Biochemist: What is the target, and where does the binder sit?

Structural biologist: The target is ubiquitin-fold modifier-conjugating enzyme 1 from Ecdysozoa. The site combines a helical face, bearing both charged and hydrophobic side chains, with a neighboring strand. A 71-residue minibinder meets it with its helix and fourth strand. All structures and binding outcomes here are computational estimates, and none has been measured.

Biochemist: The target sequence is: MDDATKSSLKAIPLCKTKASPRDGDLWIERLKEEYEAIIAAVQNNKDCDRDWFQLESNERGTKWFGKCWYFHNMVKYEFDVEFDIPITYPVTAPEIALPELDGKTAKMYRGGKICLSEHFKPLWARNTPKFGIAHAFALGLGPWMAVEIPDLIEKGLIQPKA

The starting binder is: RLRNEDLGITATLRRRRVGDDRTIRFEFTRDGRLEFVEVRFERGRPIVSADVANREALMILLMRALDEAFQ

What happens with S to Y at position 49 plus F to V at position 70?

Structural biologist: That mutant scores far below the start. Originally, binder S49 grazes target I39, and binder F70 rests against target K32. The mutant has no reliable placement on the target. Crowding from tyrosine or lost packing from the smaller valine could be responsible, but the pair doesn't separate them.

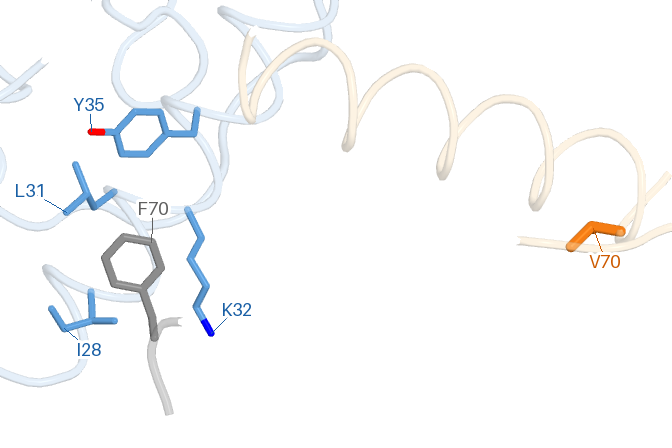
F to V at position 70, overlaid on the earlier pose, with the old side chain gray, the new one orange, and target I28, L31, K32 and Y35 blue. The close-ups each come from a single predicted structure, whose polar contacts are dashed; the text goes by what most predictions agree on, which may be fewer bonds.

Biochemist: And L to I at position 66?

Structural biologist: The calculation strongly disfavors it. L66, on the binder's helix, nestles against target K32, Y35 and E36, whereas the isoleucine mutant finds no convincing pose. The two side chains are equal in size but branch differently, so I infer that shape matters here.

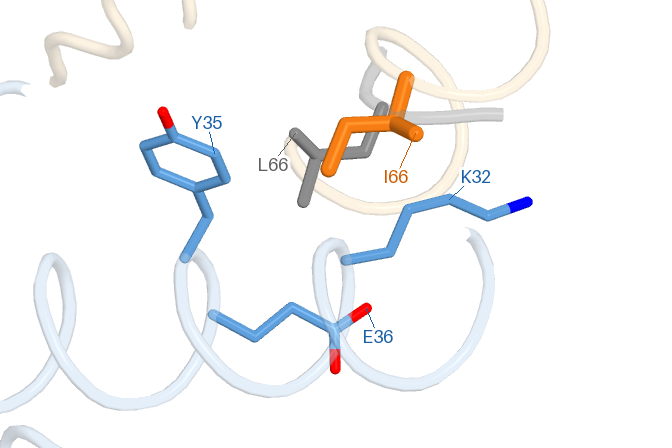
L to I at position 66, overlaid on the earlier pose, with target K32, Y35 and E36.

Biochemist: How about D to N at position 51?

Structural biologist: It is far inferior to the start by the score. Binder D51 only brushes target Q43, yet with asparagine the complex becomes uncertain. So marginal a contact doesn't explain the drop.

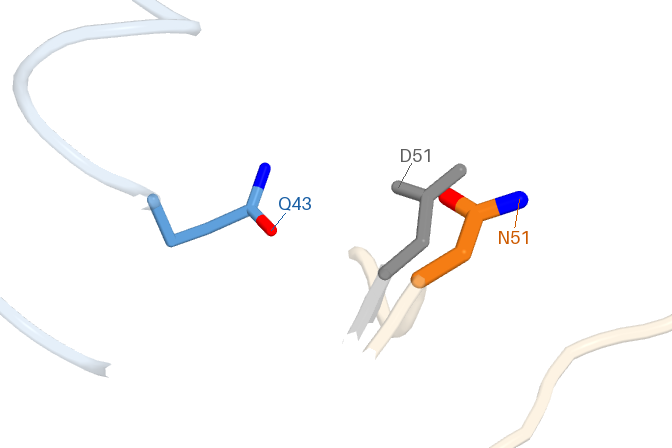
D to N at position 51, beside target Q43.

Biochemist: What about I to R at position 47 with M to R at position 63?

Structural biologist: The pair is strongly favored by the calculation and becomes the current lead. On the binder's strand, I47 lies against target E56, and R47 turns that contact into a salt bridge. On its helix, M63 hardly reaches target E36, while R63 forms salt bridges with target E29 and E36. Matching these acidic residues plausibly outweighs the like charge of nearby target K32 and the loss of binder R55's packing against target A11. Neither mutation can take the credit alone.

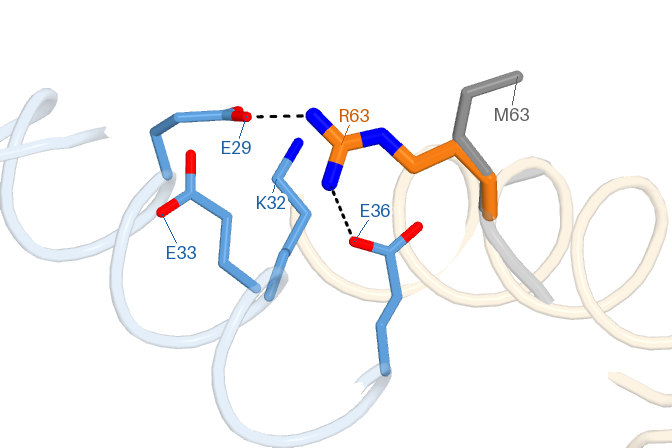
M to R at position 63, with target E29, K32, E33 and E36.

Biochemist: On that lead, what do L to V at position 58 and L to G at position 66 do?

Structural biologist: Together they are predicted to be severely damaging. In the lead, binder L58 touches target Q43, and binder L66 covers target K32, Y35 and E36. The mutant cannot be placed with confidence. Both mutations remove packing surface and suit a helix less well than leucine, so either could contribute.

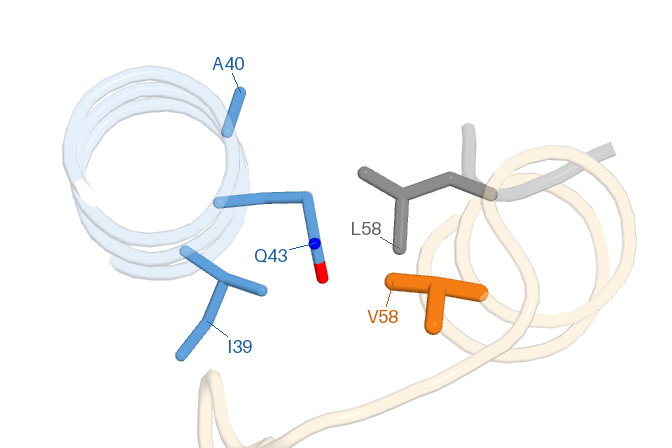
L to V at position 58, overlaid on the earlier pose, with target I39, A40 and Q43.

Biochemist: And L to F at position 66?

Structural biologist: It scores far below the current lead. Phenylalanine still meets target K32, Y35 and E36, but binder R45 loses target N58, and binder L58 loses target Q43. The larger ring may shift the binder. With isoleucine also disfavored, this spot seems to need leucine's shape as well as its hydrophobicity.

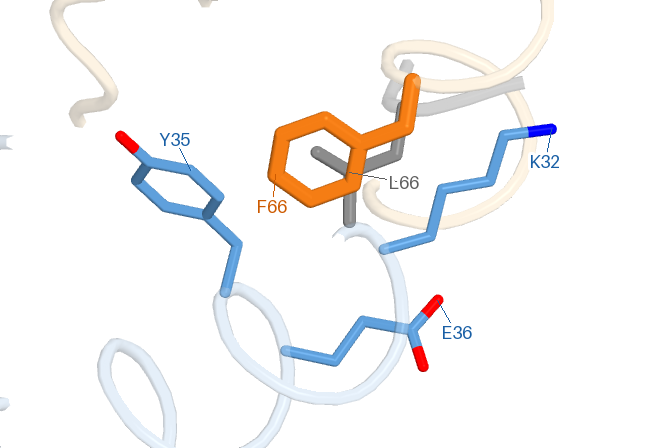
L to F at position 66, with target K32, Y35 and E36.

Biochemist: How does D to S at position 51 fare?

Structural biologist: It is predicted to be tolerated, without a gain, so the lead stays. Serine skims target Q43 just as aspartate does, suggesting that this lead doesn't need a negative charge there.

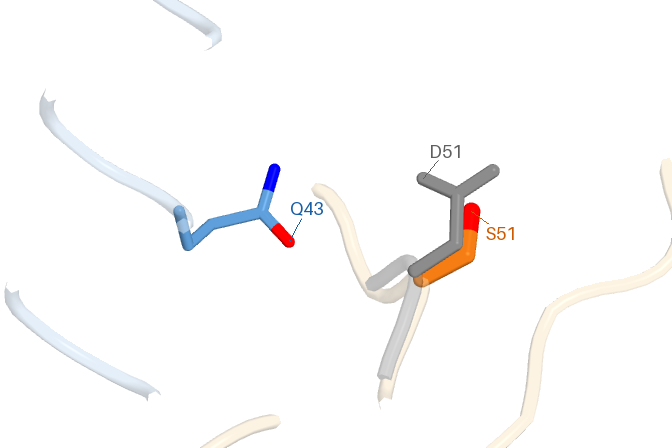
D to S at position 51, beside target Q43.

Biochemist: What about D to R at position 51 with D to P at position 67?

Structural biologist: That combination is heavily disfavored by the calculation. In the lead, binder D51 is marginal to target Q43, but binder D67 makes a salt bridge with target K32. No dependable pose emerges for the mutant. Proline removes that charge and lacks the backbone NH that a helix uses for hydrogen bonding. That makes it my likelier suspect, though the arginine may contribute.

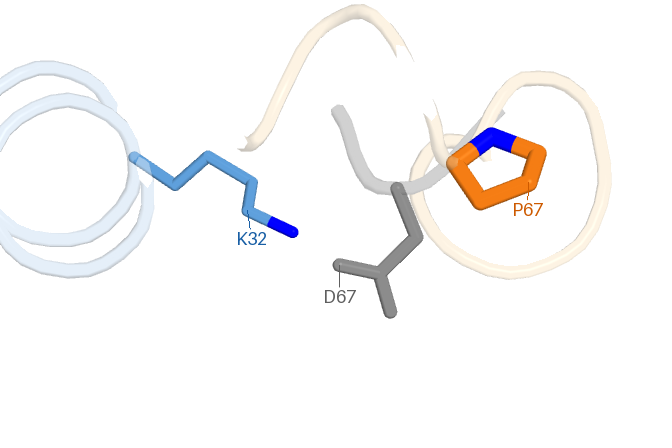
D to P at position 67, overlaid on the earlier pose, with target K32.

Biochemist: And S to L at position 49?

Structural biologist: It scores about level with the current lead and isn't kept. Serine's faint contact with target I39 gives way to a leucine with no consistent partner. Elsewhere, binder R47 trades its salt bridge to target E56 for packing, while binder M59 and R63 gain packing against target A40 and E36, respectively. Those shifts may cancel.

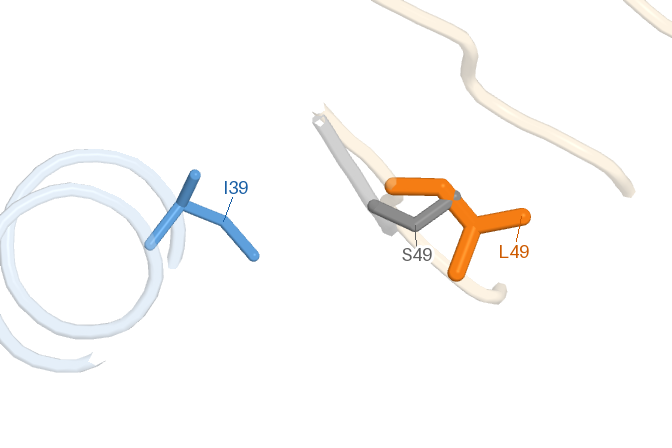
S to L at position 49, near target I39.

Biochemist: What does L to Y at position 58 do?

Structural biologist: By the score, it is far inferior to the current lead. Binder L58 sits against target Q43, and with tyrosine the binder's placement becomes unreliable. The long aromatic side chain may not fit between the helices, although an uncertain pose cannot establish a clash.

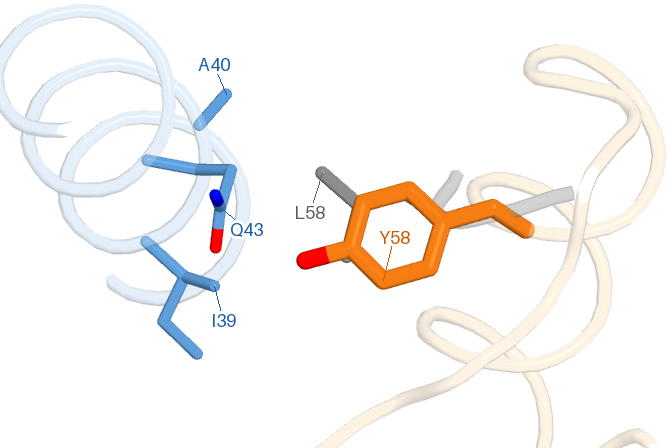
L to Y at position 58, with target I39, A40 and Q43.

Biochemist: How about D to L at position 51?

Structural biologist: The calculation is about indifferent to it, and the lead is unchanged. Leucine, like aspartate, only grazes target Q43, while binder R63 adds packing against target E36. Since both serine and leucine are tolerated, the position looks peripheral in this lead. The asparagine result, on the starting binder, remains unexplained.

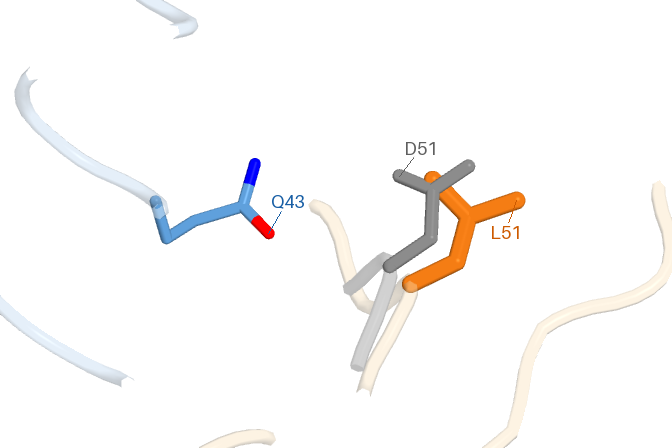
D to L at position 51, beside target Q43.

Biochemist: And P to V at position 46?

Structural biologist: This mutant scores above the current lead and replaces it. Valine keeps proline's contact with target Y35, reaches target E59, and makes a backbone hydrogen bond to the backbone of target S57. Nearby, binder G44 bonds backbone to backbone with target E59, binder F41 settles against that same glutamate, and binder R45 gains a salt bridge to target E56. Packing is lost between binder R45, L66 and F70 and target N58, E36 and K32, respectively. Valine suits a strand and has the backbone NH that proline lacks, so it probably lets the two proteins' strands pair.

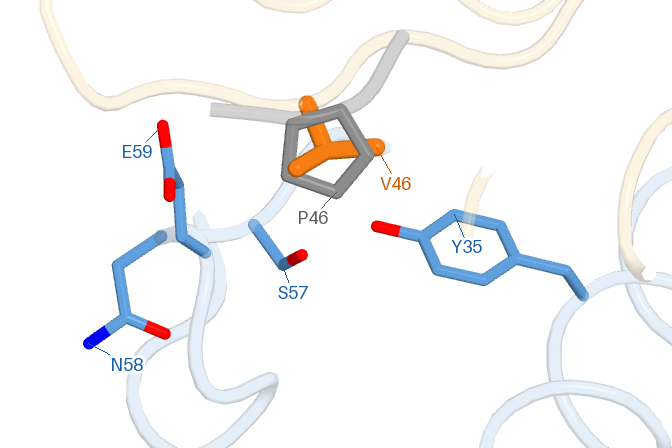
P to V at position 46, with target Y35, S57, N58 and E59.

Biochemist: What about N to L at position 4?

Structural biologist: It is predicted to be advantageous and is carried into the current lead. This binder loop position has no lasting contact with the target as either asparagine or leucine, so the contacts don't explain the gain. An effect on the binder's own fold is possible.

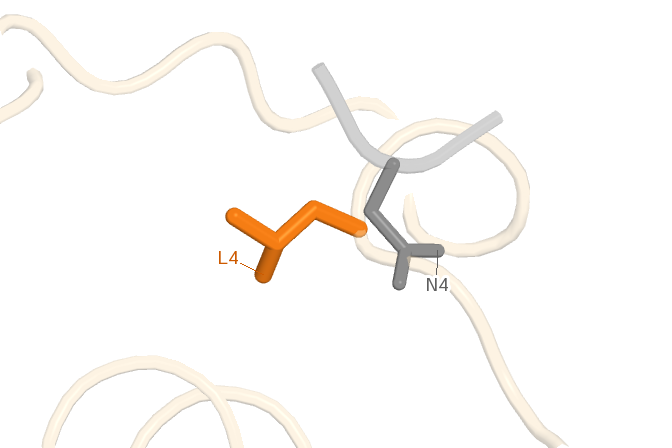
N to L at position 4, with no target residue close enough to be drawn.

Biochemist: How does V to I at position 48 fare?

Structural biologist: It is comparable to the current lead by the score, so valine stays. Both side chains lie against target Y35 and I39. Binder M59 picks up target A40 and binder F70 picks up target Y35, while binder R55 loses its hydrogen bond to the backbone of target A11. This hydrophobic patch apparently accepts either beta-branched residue.

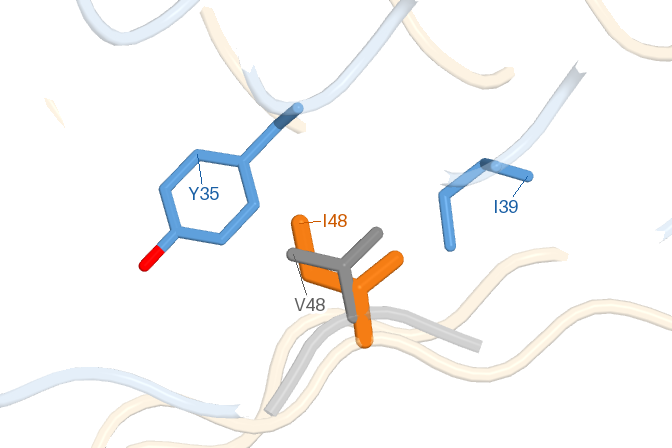
V to I at position 48, with target Y35 and I39.

Biochemist: And R to N at position 47 with R to L at position 55?

Structural biologist: The pair scores about even with the current lead and isn't adopted. In this lead, binder R47 scarcely reaches target E56, whose salt bridge is with binder R45. The new N47 hydrogen-bonds to that glutamate and packs against it, while R45's packing there disappears. Binder R55 hydrogen-bonds to the backbone of target A11 and A40, whereas L55 has no steady partner. Either those bonds matter little or the asparagine compensates.

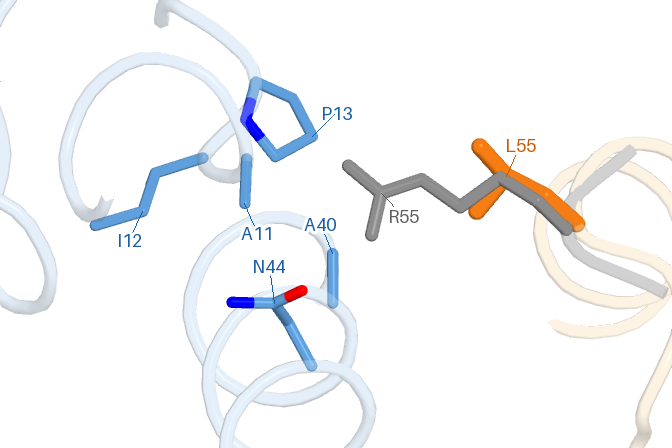
R to L at position 55, with target A11, I12, P13, A40 and N44.

Biochemist: What happens with R to F at position 55 and R to W at position 63?

Structural biologist: That mutant scores below the current lead. Binder F55 gives up arginine's hydrogen bonds and just brushes target A40. Binder W63 lies across target K32, E33 and E36, but cannot make arginine's salt bridges to target E29 and E36. Since the previous mutant tolerates losing R55, I suspect the lost charge at position 63, though neither mutation is isolated.

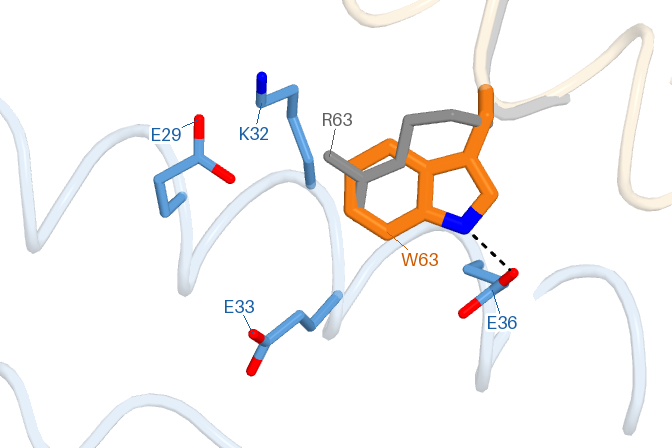
R to W at position 63, with target E29, K32, E33 and E36.

Biochemist: And R to K at position 45?

Structural biologist: Lysine is predicted to be tolerated, leaving the lead as it is. Binder R45 touches target F65 and both packs and pairs its charge with target E56. K45 retains only the contact with F65. That suggests the side chain's long hydrocarbon stem may matter more than this salt bridge.

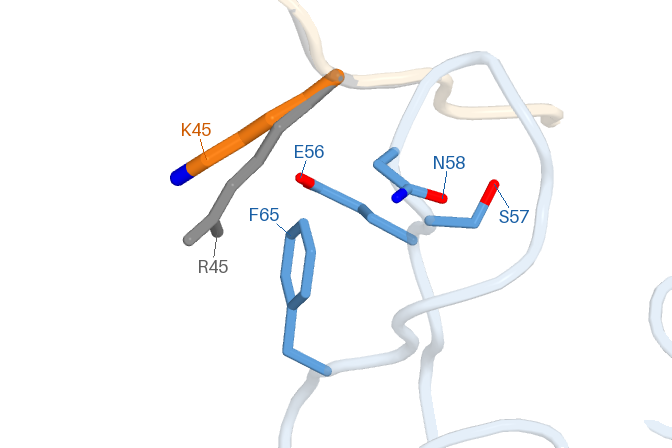
R to K at position 45, with target E56, S57, N58 and F65.

Biochemist: Which design ranks highest overall?

Structural biologist: The one with N to L at position 4, P to V at position 46, I to R at position 47 and M to R at position 63. It scores far above the start, and its interface is predicted with confidence.

Its sequence is: RLRLEDLGITATLRRRRVGDDRTIRFEFTRDGRLEFVEVRFERGRVRVSADVANREALMILLRRALDEAFQ

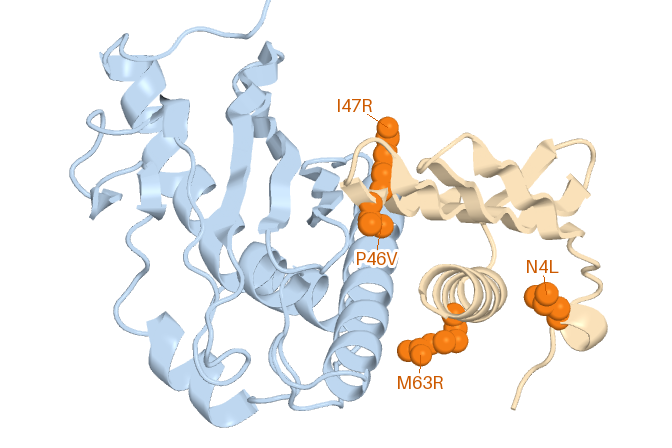
The whole final complex, with the target pale blue, the binder pale orange, and side chains that differ from the start as orange spheres.

Biochemist: So what does this target want from a binder?

Structural biologist: The predictions favor a binder strand whose backbone can pair with target S57 and E59. That goes with valine at binder position 46, valine or isoleucine at 48 over target Y35 and I39, and arginine or lysine at 45 against target F65. Binder position 47, near target E56, appears to accept arginine or asparagine, though each is introduced alongside another mutation.

On the binder's helix, they favor leucine at 58 against target Q43 and at 66 against target K32 and Y35. Binder M59, L62 and F70 add hydrophobic packing, though none is varied alone. Complementary charges also appear useful, with binder R63 facing target E29 and E36, and binder D67 facing target K32. Away from the interface, leucine is favored at binder position 4.

The predictions argue against aromatic rings at binder positions 58 and 66, isoleucine at 66, proline at 46 and, for unclear reasons, asparagine at 51. The paired mutations also caution against putting glycine or proline in the helix, or replacing the arginine at 63 with uncharged bulk.